# Tracing substitutions in a minibinder against a glyoxalase-family protein

The target was a glyoxalase/bleomycin resistance protein/dioxygenase from Acidobacteriaceae.

Target sequence: MQLPFVHVELNTKDLEKTKAFYGELCGWEFNDATTEMGPYTTFLQGTLPSGGITTILDAPSPWLPYIGVEDIQAATDKAASLGANVFLRGHEVANVGWLSLLFDPNGTMVGLFQPVKM

Starting binder sequence: SKYFLDGLTDNERDAFLSAIQLVRKKAIEYARRREAAGLEGEPPFLTPENEEEYMRELDEFMAKFD

Folding the sequences together gives this model.
């Protein structure tokens, strides 16, 4: 009944300043990697939720949580019935899982994710 | 695995992180383009019944700004 967060993502215009702030505040350690979409920095390795920092979005620095779900189609339908606007429904990431991206009834972006393995 | 991201292979992790970045980037641009176009009211939602039309209209709308 209570669903966990599985990943949280932050966008930043200044990666080094962001790492310094959260490193000092939270003691987080950062792993800089590269994806096909560009650089990506992970943190909270070995925990649930995991964390990530992207620099590629043209936006201030909103946090975006991903809520883990057992059935992406049912969860997305329920979110819509509760007033969410669904941008993307159940997009498959091969061998990893399915994601939905939506705006809640107040316009706040939130992700849903069903992993293949759970 | 009790930790989702650590349980992925390197390729799976790349695919996941690339997908969430891409989708979020598109969602942000969509919201901005709707605002810039002066569109009022809630956007239509995606449903199982309208998926094909919704995706076509979304793609066409986004292409106007490329």
């Amino acid at each position: 009944m209570q669903l966990p967060f599985v990943h949280v993502e932050l966008n930043t215009k200044d990666l080094e300043k962001t790492k310094a702030f959260y490193g000092e505040l939270c003691g987080w350690e950062f792993n800089d990697a590269t994806t096909e979409m560009g650089p990506y920095t992970t943190f909270l390795q070995g925990t649930l939720p995991s964390g990530g920092i992207t620099t590629i979005l043209d936006a201030p620095s909103p946090w975006l949580p991903y809520i883990g779900v057992e059935d992406i189609q049912a969860a997305t339908d329920k979110a819509a019935s509760l007033g969410a606007n669904v941008f993307l429904r159940g997009h498959e990431v091969a061998n990893v899982g399915w994601l939905s991206l939506l705006f809640d009834p107040n316009g706040t972006m939130v992700g849903l994710f069903q992993p293949v393995k759970m | 695995s009790k930790y989702f991201l650590d349980g992925l292979t390197d390729n799976e992790r790349d695919a996941f992180l690339s997908a969430i970045q891409l989708v979020r980037k598109k969602a942000i641009e969509y919201a901005r383009r709707r605002e810039a176009a002066g569109l009022e009211g809630e956007p239509p939602f995606l449903t199982p019944e309208n998926e094909e039309e919704y995706m076509r209209e979304l793609d066409e709308f986004m292409a106007k700004f490329d």

All structures and changes in binding came from prediction, not from measurement.

## 1. V23R

V23R, in the binder's first helix, was predicted to impair binding severely. Valine had nestled among the target's F87, L88, L99 and L101, whereas the arginine mutant could not be placed reliably. A long, charged side chain was probably a poor match for this hydrophobic patch.

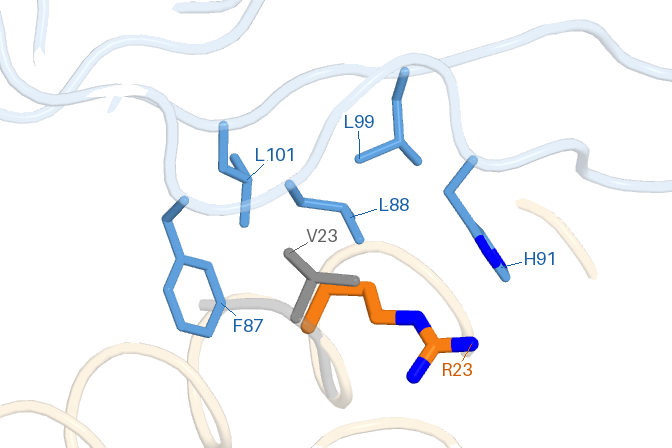
V23R near target F87, L88, L99 and L101, with the old side chain in gray, the new one in orange and target residues in blue. Here and below, any dashes link polar atoms that lie close in one sampled model; the text follows the consensus of the predictions, so the two can differ.

## 2. A27L

One helical turn along, A27L greatly underperformed the starting design in silico. Alanine had sat against target F87 and M109; with leucine, no trustworthy arrangement of the complex emerged. Both side chains are nonpolar, so size was the likelier problem.

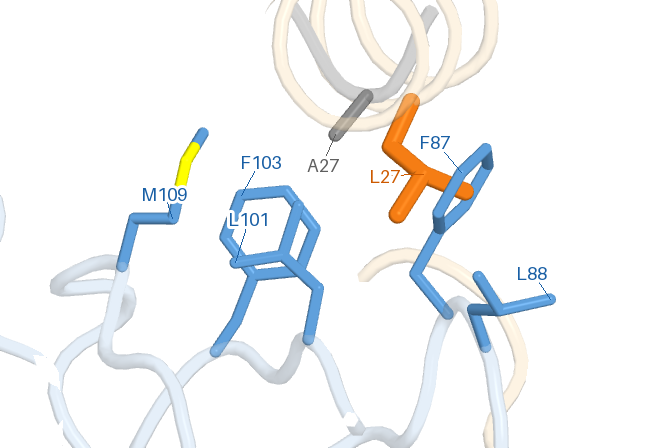
The A27L mutant laid onto the earlier design's pose, beside target F87, F103 and M109.

## 3. Q21R

The first-helix substitution Q21R was predicted to diminish binding sharply. Glutamine had hydrogen-bonded to target T35 and T54 while lying against M37, Y40 and I56. The mutant's position was uncertain, but arginine is longer and lacks the amide's ability to accept hydrogen bonds, so it plausibly could not reproduce that fit.

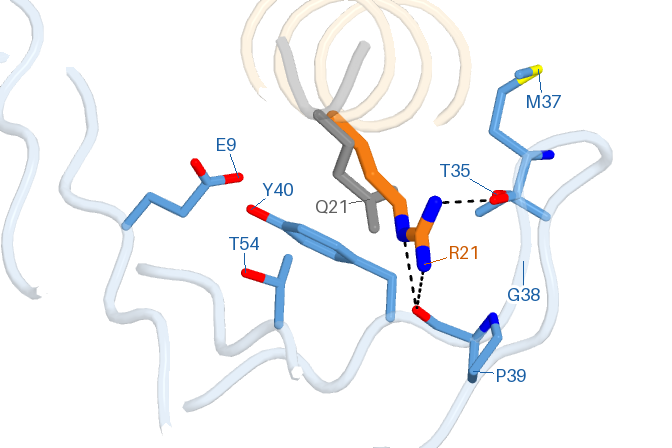
Q21R among target T35, M37, Y40 and T54.

## 4. S18H

S18H, in the same helix, also underperformed by a wide margin in silico. Serine had formed a hydrogen bond with the backbone of target E36, and the histidine mutant had no dependable binding mode. A ring may have been too bulky so close to the target's main chain.

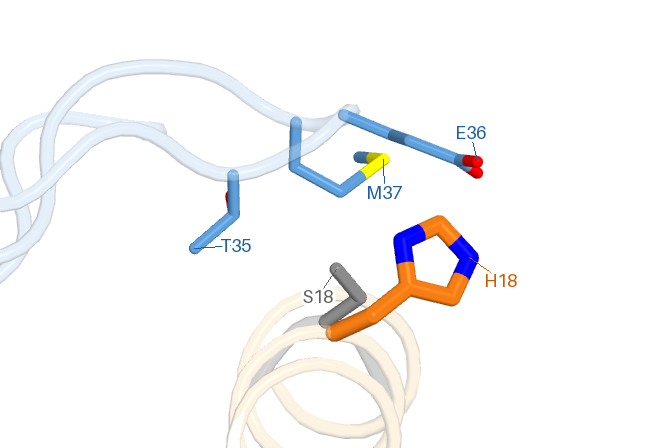
S18H beside target T35, E36 and M37.

## 5. L22F

L22F, in the first helix, was predicted to improve binding, and this mutant became the working design. Like leucine, phenylalanine rested against target M37, perhaps more favorably because aromatic rings pair well with methionine's polarizable sulfur. Elsewhere, binder R24 reached target M109 and binder I28 reached target A59, while binder V23 lost touch with target L99.

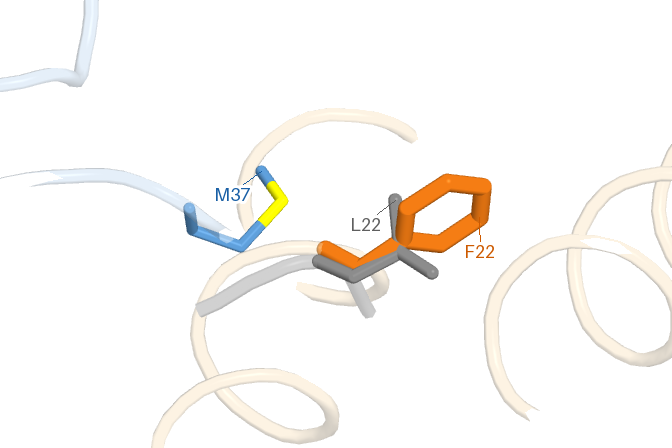
L22F next to target M37.

## 6. F16D

The F16D mutant fell far short of the working design in silico. This first-helix phenylalanine had touched target H7, V96 and F113, but aspartate met only V93. Nearby contacts shifted too, and binder D6 lost its hydrogen bond to the backbone of target G46. Exchanging a broad ring for a small charged group likely left a largely nonpolar surface poorly covered.

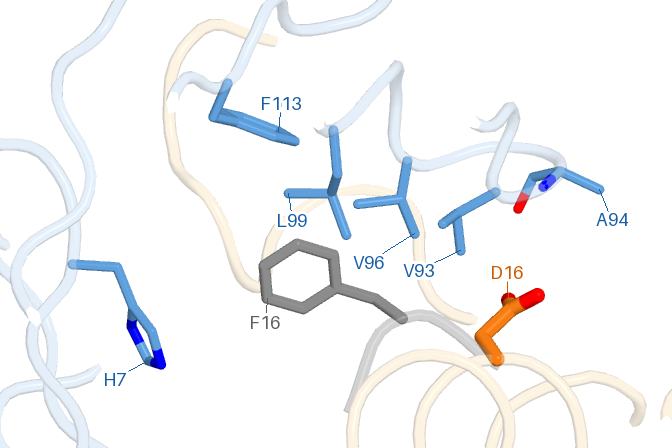
F16D with target H7, V93, V96 and F113.

## 7. A27D

Back at position 27, A27D was predicted to impair binding heavily. Alanine in the working design contacted target F87 and F103, whereas aspartate only grazed F103 and M109. A carboxylate gives up water at a cost that such neighbors cannot repay. Together with A27L, this suggested a need for a side chain both small and nonpolar.

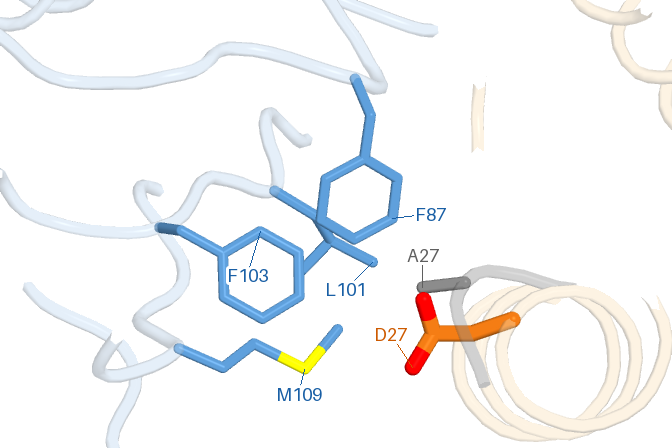
A27D near target F87, F103 and M109.

## 8. Y54F

In the second helix, Y54F was predicted to boost binding, and it joined L22F in the working design. Removing the hydroxyl cost a hydrogen bond to the backbone of target F87, but the ring stayed against F87 and L88. The backbone of binder F45 gained a hydrogen bond to target N85, and binder K64 met target E36, although contacts from binder R24 to target M109 and from binder A27 to target F103 disappeared. The benefit may have come from this resettling of the interface.

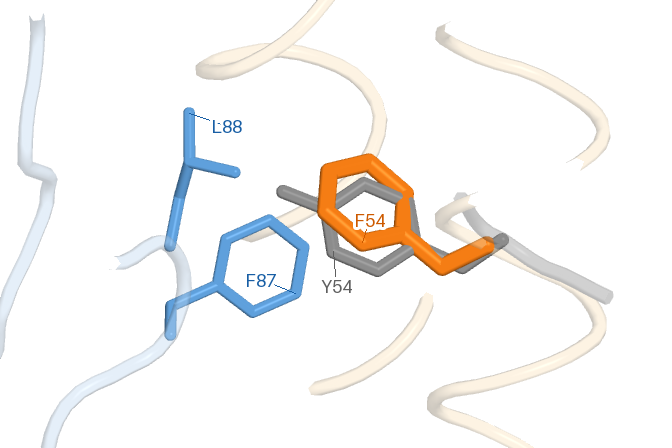
Y54F alongside target F87 and L88.

## 9. S18W

S18W was predicted to diminish binding. Tryptophan lay against target T35 and E36, but serine's hydrogen bond to the E36 backbone vanished, as did the one from binder D14. As with histidine, a ring seemed a poor exchange for a small hydrogen-bonding group.

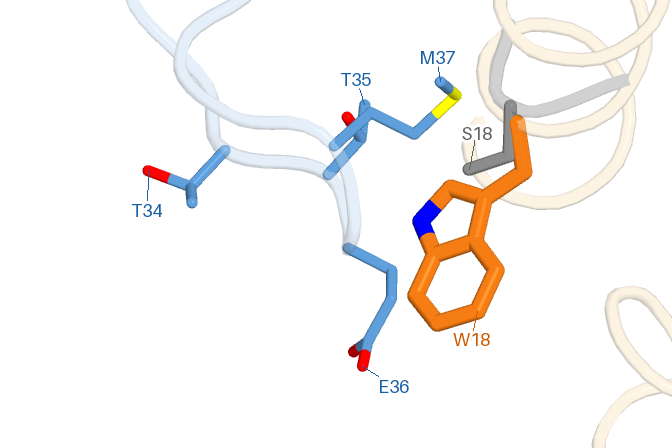
S18W beside target T34, T35, E36 and M37.

## 10. F54W

F54W left predicted binding about the same, so phenylalanine stayed. Tryptophan kept contact with target F87 and restored a hydrogen bond to its backbone, but no longer reached L88, and the bond between binder F45 and target N85 was lost. These changes may have offset one another.

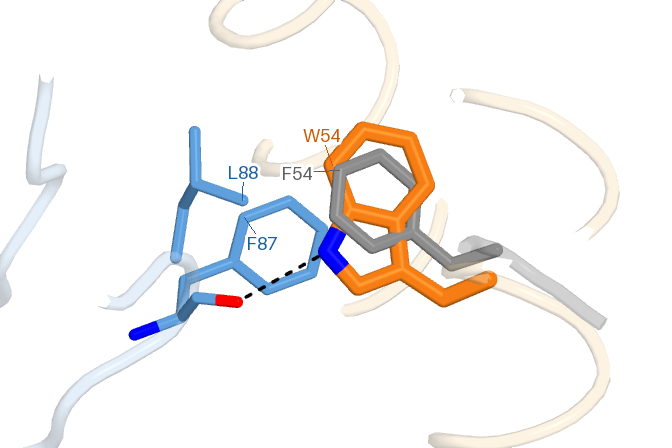
F54W with target F87 and L88.

## 11. Y3S

In the binder's N-terminal loop, Y3S made no appreciable difference in silico and was not retained. Tyrosine had leaned on target G46 and T47. Serine still touched G46 and formed a backbone-to-backbone hydrogen bond with T47, while binder F4 picked up target V6. The tyrosine ring appeared dispensable.

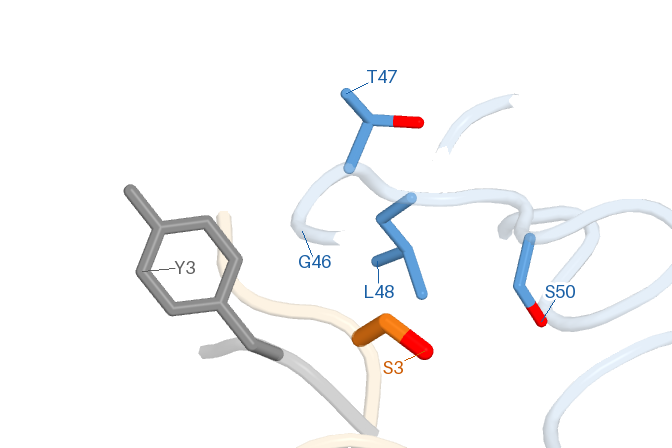
Y3S near target G46, T47, L48 and S50.

## 12. E12R

The first-helix charge reversal E12R performed on a par with the working design in silico and was set aside. Glutamate had contacted target N95 and V96; arginine kept V96 and hydrogen-bonded to the backbone of A94. Either residue can offer valine a hydrocarbon stem, which may be why the sign of the charge mattered little.

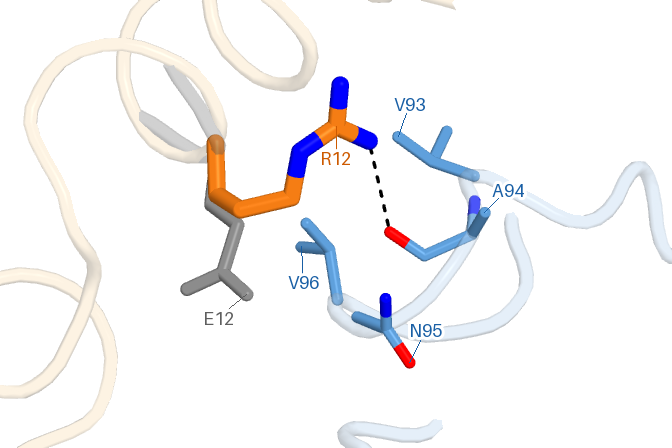
E12R beside target A94, N95 and V96.

## 13. A27L

A27L, now made in the design carrying L22F and Y54F, was predicted to impair binding. Where alanine had touched only target F87, leucine also reached P60, F103 and M109. However, binder Q21 lost its hydrogen bond to target T54 and its contacts with T54 and I56. The added bulk may have nudged the helix, gaining local contact at the expense of a good fit farther along.

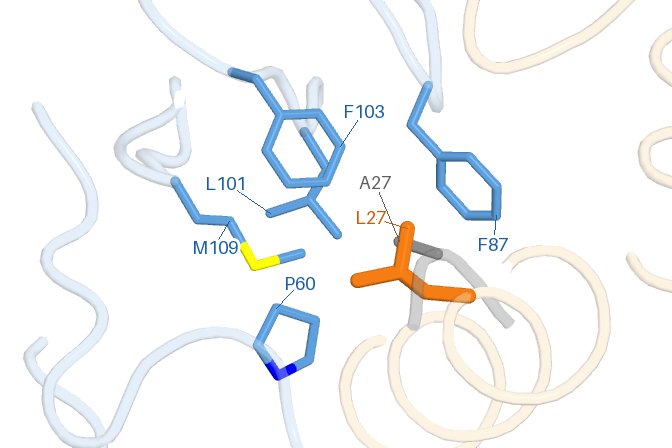
A27L among target P60, F87, F103 and M109.

## 14. F4P

Predicted binding was essentially unchanged by F4P, in the N-terminal loop, and it was not carried forward. Phenylalanine had met target V96, F113 and P115, whereas proline met V6, L48 and F113. Other contacts came and went, but the loop seemed able to use an alternative nonpolar surface.

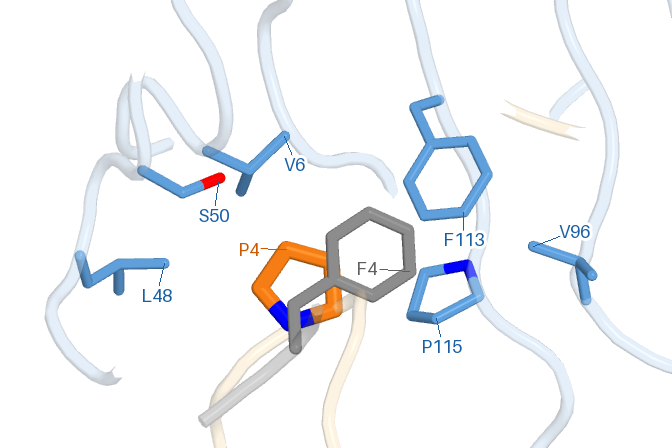
F4P with target V6, L48, V96, F113 and P115.

## 15. P44E

P44E, in the loop between the helices, was roughly neutral in silico, leaving the working design as it was. Proline had only brushed target N85, and glutamate made no persistent contact, consistent with a peripheral position. The hydrogen bond between binder F45 and target N85 again disappeared without a clear penalty, suggesting that it was not essential.

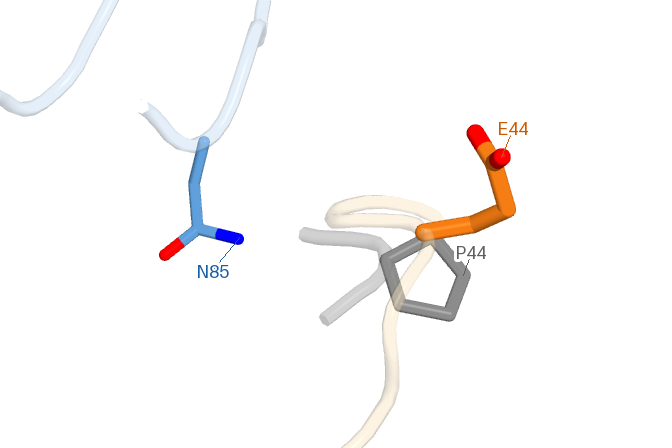
P44E near target N85.

## 16. F45Y

At the neighboring loop position, F45Y underperformed in silico and was dropped. Tyrosine preserved the contacts with target F87 and F103 but lost both the contact and the hydrogen bond with N85. Since other mutants had shed that bond harmlessly, the contacts did not fully explain the result. Placing a hydroxyl near nonpolar rings may have carried its own cost.

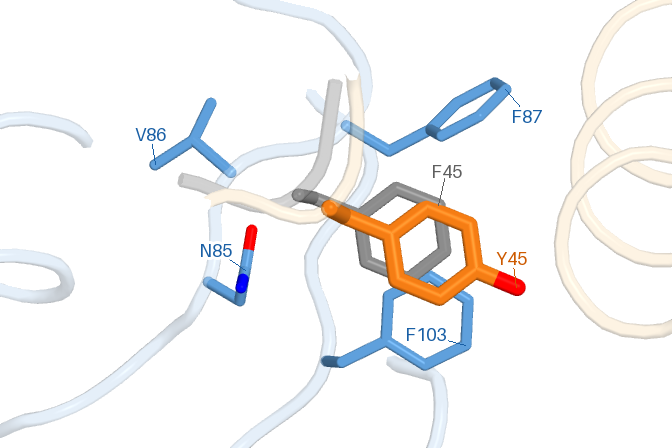
F45Y beside target N85, F87 and F103.

## The final design and what the target favors

The best design carried L22F and Y54F. It greatly outperformed the starting design in silico, and its interface was predicted with confidence.

Final binder sequence: SKYFLDGLTDNERDAFLSAIQFVRKKAIEYARRREAAGLEGEPPFLTPENEEEFMRELDEFMAKFD

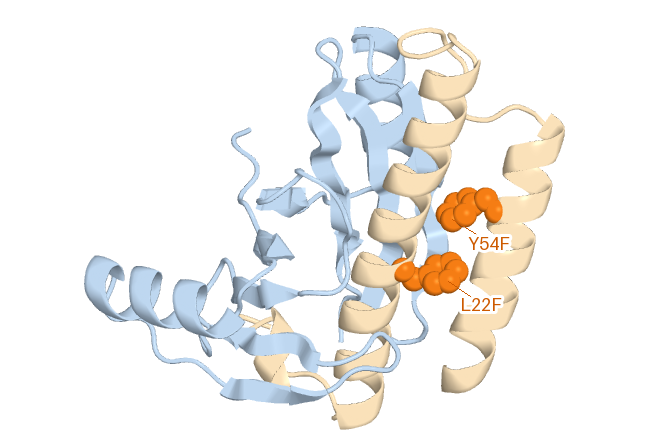
The whole final complex, with the target in pale blue, the binder in pale orange and the side chains changed by L22F and Y54F as orange spheres.

The predictions favored an interface carried by the binder's first helix. Its nonpolar anchors were a large hydrophobic side chain at position 16, facing target H7, V96 and F113, a compact one at 23, facing F87, L88 and L101, and a very small one at 27, beside F87. Its favored polar residues were serine at 18, for the backbone of target E36, and glutamine at 21, for target T35 and T54.

Around that core, the predictions favored phenylalanine at binder position 22 against target M37, and at 45 and 54 around target F87. Tryptophan served about equally well at 54, while tyrosine did less well than phenylalanine at both 45 and 54. Binder positions 3, 4, 12 and 44 each tolerated the substitution tried there. The changes to avoid, according to the predictions, were charged replacements at 16, 21, 23 or 27 and extra bulk at 18 or 27, even when the larger side chain touched more of the target.